Minibinder design against a Rhizobium PAS domain-containing protein

The target was a PAS domain-containing protein from Rhizobium.

Target sequence: MPDAAEAEIFTCSLADNALYADTAVARLFGLDPKETLLGMSPAAYLARVHAEDRANVAGLWMKAVADGLPYSGIYRVIGAAGAVRHVIAHGRCFRDRAGTPAHYAGIVYPWEGQFQLYAEEDVGRQPRLQ

Starting minibinder sequence: MFRRLSEEEEEEEEEEEEEEEEYSEIFDELFHSPEYEKLEYDMYEEMEEMDDGDPEEKAEAHAKFNRKMKKFFRRLLRKRLQ

Backbone model:
Amino acid sequence: MPDAAEAEIFTCSLADNALYADTAVARLFGLDPKETLLGMSPAAYLARVHAEDRANVAGLWMKAVADGLPYSGIYRVIGAAGAVRHVIAHGRCFRDRAGTPAHYAGIVYPWEGQFQLYAEEDVGRQPRLQ
Amino acid sequence: MFRRLSEEEEEEEEEEEEEEEEYSEIFDELFHSPEYEKLEYDMYEEMEEMDDGDPEEKAEAHAKFNRKMKKFFRRLLRKRLQ
């Protein structure tokens, strides 16, 4: 059985275009852990998202950066052996003292539930914009 | 004539809905907590002290934040499992 407590944390510096993650996240996304520890672009991670999910994930990311609202989503990733896994990810973008988007902090973990396997847009539990 | 969902189908849907609600509650607690705000503020202060942009110092500050956040999230998860 997968490890239920494998929720993993990542952060992204928007100014440096660098996302920092440990070996566990690297394994989930099929990336080199030496590179993820030193920072890889968000685009490198997006390339490991299943092709059918990429536009939606990129859109949620850009919206979270632009308006600072929490991001939440379930999407498929391609691991090192080519295995497709569902993950659930949550995150928020924070601003510096000048009010500029500066950092994104997030949580990602394997999602094995059957409830929302068919449609990414059905994650309507995301907060509405006001 | 309507047929009700089977008891097995209703139980499976209930279990999945309960899992999603639990994760949503943990997510809300995490990102709206004073502890998270402090962790993010501390990382921001460290990054401000690194004006020269040393890549290895930046990576270590992020790794430190990530380790603290992971401990916090696991504590929240354990609390909800008890």

All structures and binding effects described here were predicted by computation, and none were measured.

Step 1 made the binder mutations M47F and K70L, and predicted affinity was about the same as for the starting design, which remained the baseline. In helix 2, Phe47 packed against target His103, which Met47 had only grazed. In helix 3, Leu70 kept contact with target Glu8 and Ile9 but could not form Lys70's salt bridge to Glu8. The binder also shifted on the target. Either both changes mattered little or they offset each other.

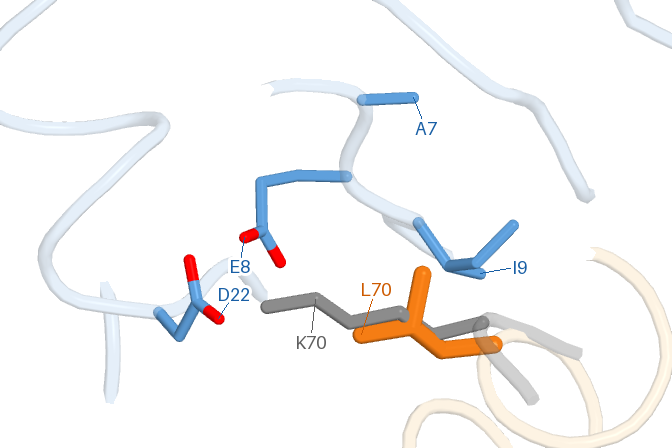
K70L near target Glu8 and Ile9, with the old side chain in gray, the new one in orange and target residues in blue. Only one of the repeated predictions is pictured each time, with dashes for its possible hydrogen bonds; some don't hold up in repeat predictions, and the text doesn't count them.

Step 2, K58R in helix 3, left computed binding essentially unchanged and was not kept. Lys58 had packed against target Asp16 and formed a salt bridge with it. Arg58 retained the bridge, suggesting that either positive side chain could serve this acidic loop residue.

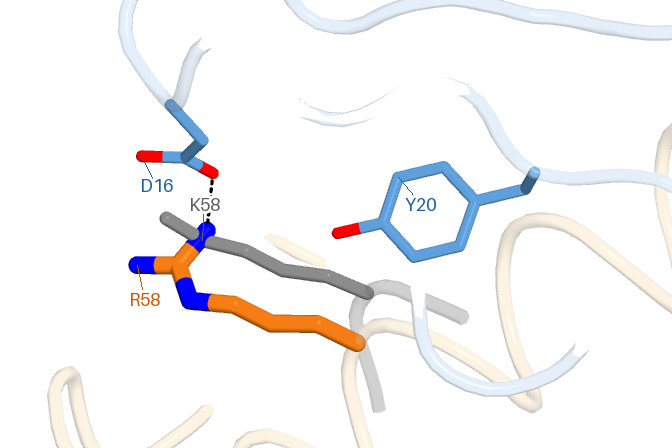
K58R beside target Asp16 and Tyr20.

Step 3 introduced E19Y in helix 1, with no appreciable change in predicted affinity. Glu19 had only brushed target Trp111, whereas the tyrosine ring lay against Trp111, Met1 and Pro2. The added packing brought no evident benefit, perhaps because the end of a chain is often mobile, and the baseline stayed.

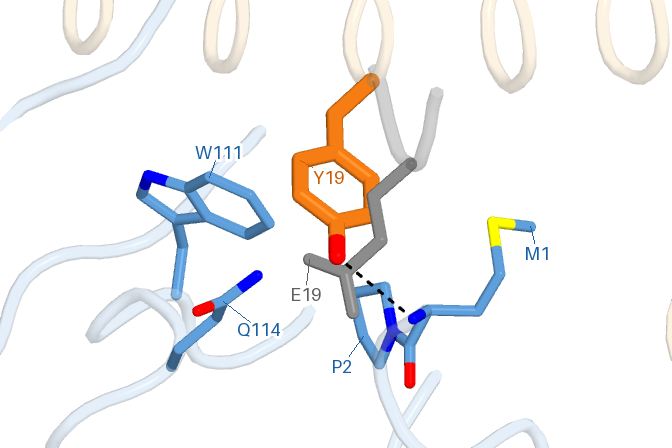
E19Y with target Met1, Pro2 and Trp111.

In step 4, M43S and K58Y together were predicted to impair binding severely and were dropped. No reliable placement of the binder emerged, so the new contacts were unknown. Serine is much smaller than Met43, which had packed on target His103 from helix 2, and tyrosine lacks the charge that had paired Lys58 with target Asp16. Either loss could have been responsible.

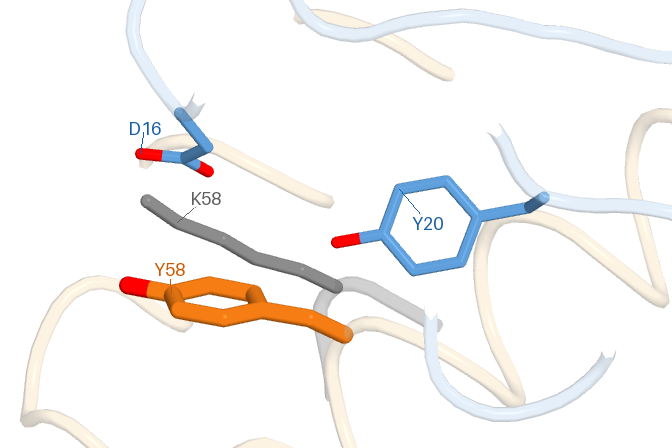
K58Y at target Asp16 and Tyr20.

Step 5 combined E16Q, H32Y and A59E, and computed binding went down sharply. The arrangement of the complex was uncertain, and the mutations were discarded. In the baseline, binder Glu16 had contacted target Gln114 and hydrogen-bonded to the Phe115 backbone, while His32 scarcely reached target Arg92. Binder Ala59 had sat against target Tyr20 and Leu38. A larger, charged side chain could fit poorly on that hydrophobic patch, but A59E was not tested alone.

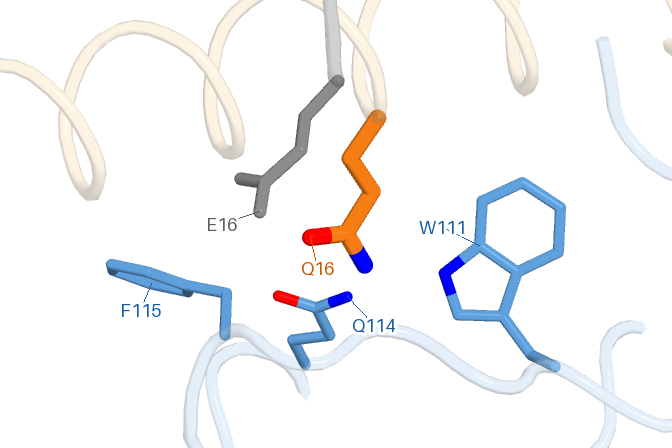
E16Q near target Trp111, Gln114 and Phe115.

With F27L, F31Y and K70F in step 6, predicted affinity was lower, and the baseline held. In helix 1, Leu27 kept Phe27's contact with target His90 and added Ile107, while Tyr31 kept Phe31's contact with target Arg92 and added Gly91. Phe70 packed on target Ala7 and Ile9 without the salt bridge to Glu8. That bridge had also disappeared in step 1 at no net cost, so the contacts did not readily explain the decline.

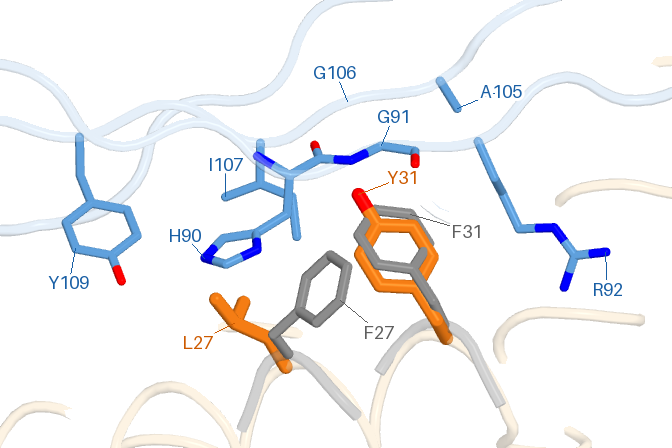
F31Y and F27L against target His90, Gly91, Arg92 and Ile107.

Step 7, E20R with E40K, was predicted to improve binding and became the new baseline. Position 20 in helix 1 made no persistent contact before or after, and Lys40 in helix 2 only skimmed target Phe94, on which Glu40 had packed. Binder Glu16 gained a contact with target Gly113. These small changes hardly accounted for the gain. Replacing acids with bases made a very acidic binder less negative, which may have eased repulsion from the target's acidic residues.

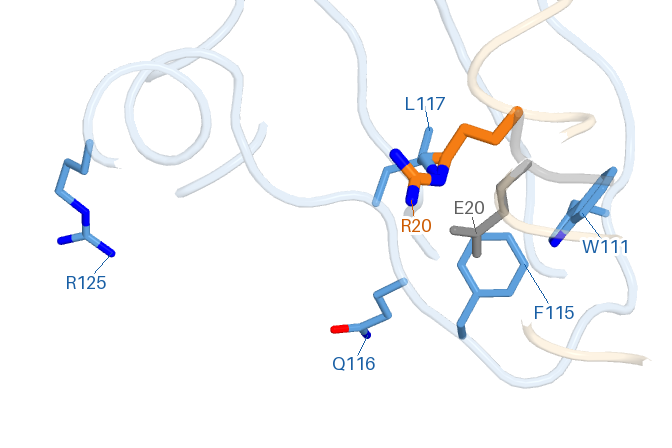
E20R with target Trp111, Phe115 and Leu117.

Computed binding went down in step 8, which paired K40I with N66L, and neither was retained. Ile40 restored packing on target Phe94. In helix 3, Leu66 lay against target Ile9, Phe10 and Thr11, but could not reproduce Asn66's hydrogen bonds to target Thr11 and the Tyr20 backbone. Binder His62 also lost its hydrogen bond to Thr11, and binder Glu16 lost its bond to the target's Gln114 backbone. The missing polar contacts plausibly outweighed the added hydrophobic ones, although the two mutations were not separated.

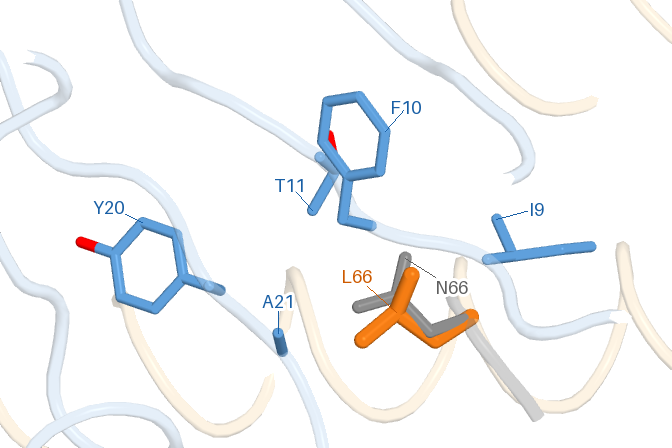
N66L among target Ile9, Phe10, Thr11 and Tyr20.

Step 9 was M43F alone, and predicted affinity was higher, so it joined the baseline. By then Met43 had no consistent contact with the target. Phe43 packed against both target Phe94 and His103, and binder Asp28 gained a salt bridge with target Arg92. A large, rigid ring probably filled the space beside these aromatic residues better than flexible methionine. That reading was also consistent with step 4, where serine occupied this position.

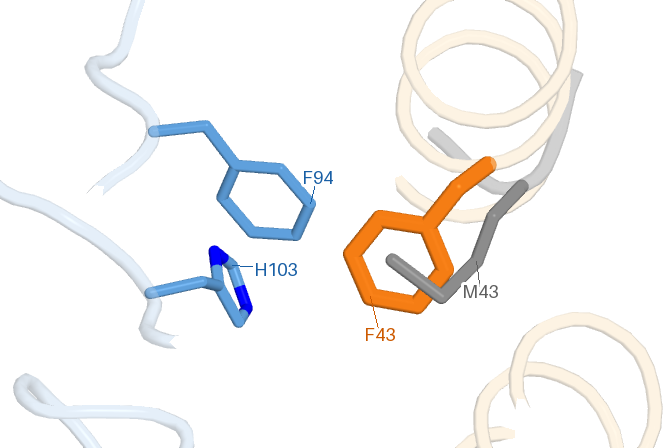
M43F beside target Phe94 and His103.

L5K, in step 10, made little difference to computed binding and was not carried forward. The residue lay in the binder's N-terminal loop, and neither leucine nor lysine held a lasting contact with the target.

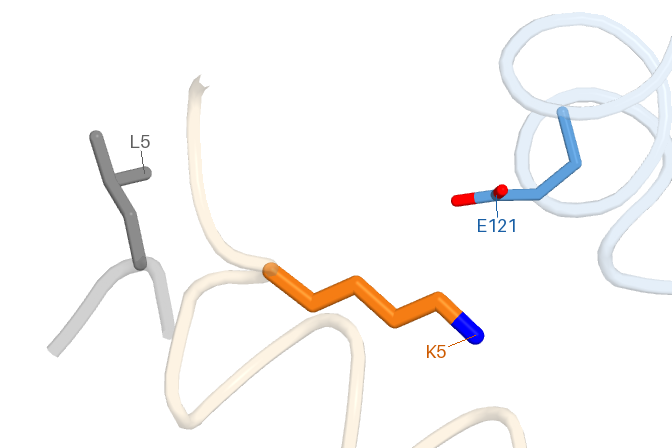
L5K and target Glu121, with the old binder superimposed on the new pose.

Step 11, E22M in helix 1, also left predicted affinity about level and the baseline unaltered. Neither side chain engaged the target consistently, although binder Tyr44 picked up a contact with target Asp96. Removing a negative charge was evidently not enough at this position, which limited the electrostatic explanation for step 7.

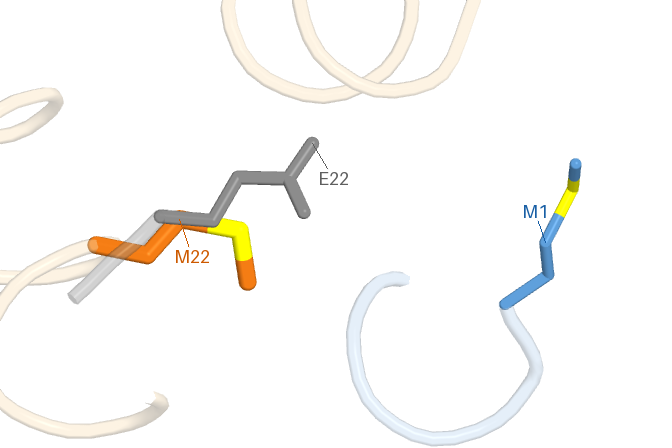
E22M and target Met1.

Step 12 brought together E13D, E16I and D28Q, all in helix 1. Computed binding barely moved, and they were set aside. Asp13 lost Glu13's faint contacts with target Gln114 and Leu117. Ile16 exchanged Glu16's contacts with target Gly113 and Gln114, including a backbone hydrogen bond, for hydrophobic packing on target Ile74, Ile88 and Trp111. Gln28 gave up the salt bridge to target Arg92. The new packing may have balanced the lost polar interactions.

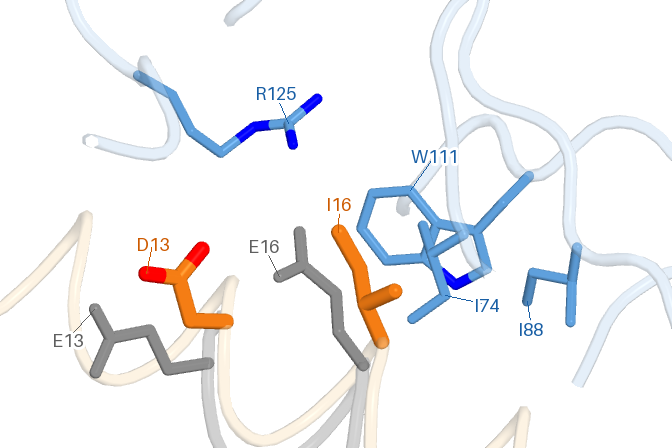
E16I and E13D with target Ile74, Ile88 and Trp111, the old binder overlaid on the new pose.

In step 13, D28E and R74Y were predicted to leave binding much as it was, and the baseline remained. Glu28 preserved the salt bridge with target Arg92. In helix 3, Arg74 had packed on target Ala5 and hydrogen-bonded to its backbone, whereas Tyr74 bonded to the Ala7 backbone. Both mutations thus supplied an interaction similar to the one they replaced.

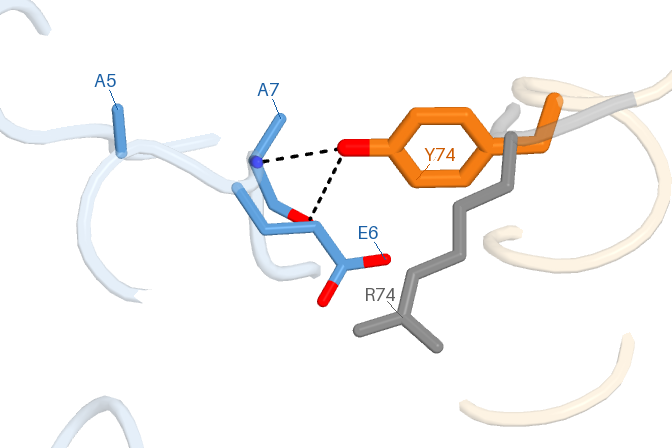
R74Y along target Ala5, Glu6 and Ala7.

Step 14, E48D with F65Y, was predicted to impair binding and was rejected. In helix 2, the shorter Asp48 lost the salt bridge that Glu48 had made with target Arg97. In helix 3, Phe65 had packed on target Thr11, Phe94 and Ala105, but Tyr65 kept only Thr11, possibly because its hydroxyl suited this largely nonpolar site poorly. Both mutations were chemically conservative, yet both removed contacts, and either could have caused the drop.

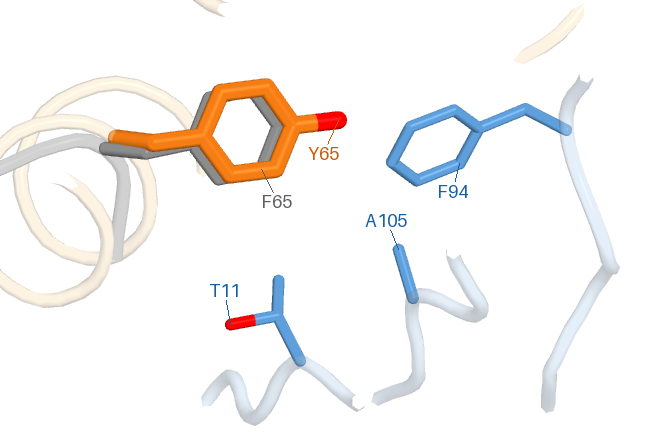
F65Y with target Thr11, Phe94 and Ala105.

Step 15 made E13L, E19R and S24I in helix 1. Computed binding went up, and all three entered the baseline. Leu13 packed on target Trp111, replacing Glu13's glancing contacts with Gln114 and Leu117. Ile24 reached target His90, where Ser24 had made no stable contact. Arg19, at a previously unengaged position, lightly touched target Ala4, Ala5, Tyr109 and Glu112. The binder shifted, bringing its Glu9 onto target Phe115 and letting its Glu12 hydrogen-bond to the Gln114 backbone, while its Arg20 left target Trp111 and its Phe65 left target Ala105. Hydrophobic packing on the target's rings and reduced negative charge were both plausible causes, but no single mutation could be credited.

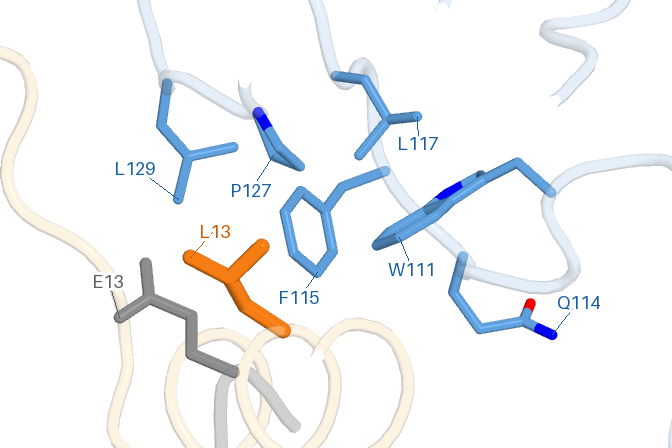
E13L near target Trp111, Gln114, Phe115 and Leu117.

After F2Y and F31M in step 16, predicted affinity was about the same, and neither was adopted. Tyr2, in the N-terminal loop, just reached target Leu129, where Phe2 had no steady partner. Met31 kept Phe31's packing on target Arg92 and Ala105 but lost Phe94, suggesting that a ring was not essential here.

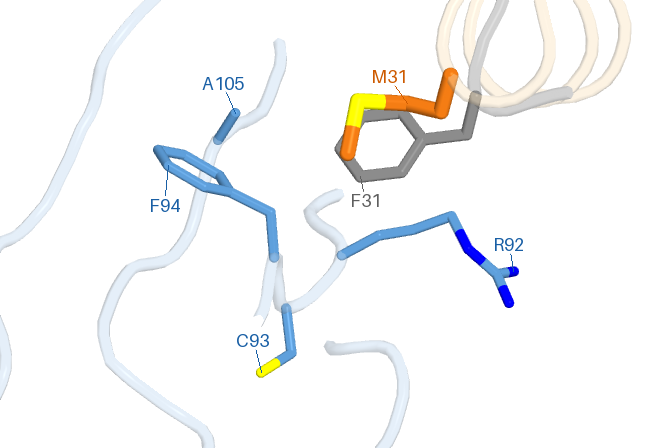
F31M against target Arg92, Phe94 and Ala105.

The best design was the one from step 15, carrying E13L, E19R, E20R, S24I, E40K and M43F. Its predicted affinity was much higher than that of the starting design, and its interface was modelled with confidence.

Final sequence: MFRRLSEEEEEELEEEEERREEYIEIFDELFHSPEYEKLKYDFYEEMEEMDDGDPEEKAEAHAKFNRKMKKFFRRLLRKRLQ

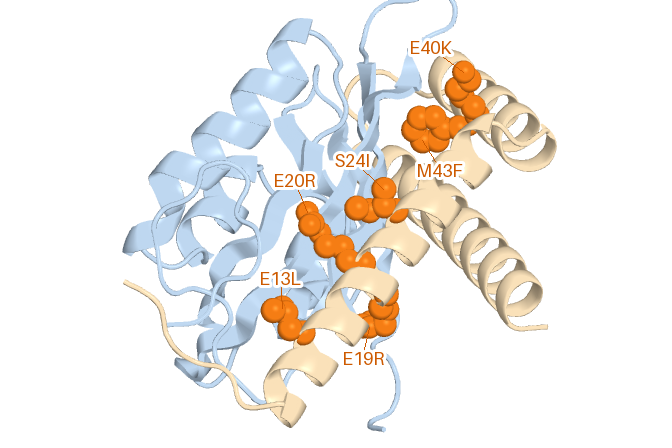
The whole final complex, with the target in pale blue, the binder in pale orange and side chains that differ from the start as orange spheres.

Overall, the predictions favored hydrophobic coverage of the target's strands. Binder Tyr23, Ile24, Phe27 and Phe31 covered the surface around target His90, Arg92, Ala105, Ile107 and Tyr109, with methionine tolerated at 31. Binder Phe65, Met69 and Phe73 lay over target Thr11, Ile9 and Ile107, respectively. The clearest single preference was an aromatic ring at binder position 43, against target Phe94 and His103. Leu13 on target Trp111 and a less acidic binder also accompanied predicted gains.

The favored designs kept specific polar partners too: Asn66 and His62 for target Thr11, lysine or arginine at 58 for target Asp16, and glutamate at 48 for target Arg97. They also kept a small alanine at 59 against target Tyr20 and Leu38. The salt bridges from binder positions 28 and 70 appeared more negotiable, and mutations at 2, 5 and 22 offered little. The predictions argued for avoiding serine at 43, tyrosine at 58 or 65, glutamate at 59, aspartate at 48, leucine at 66 and the combination of F27L, F31Y and K70F, though each of these mutations was tested only alongside others.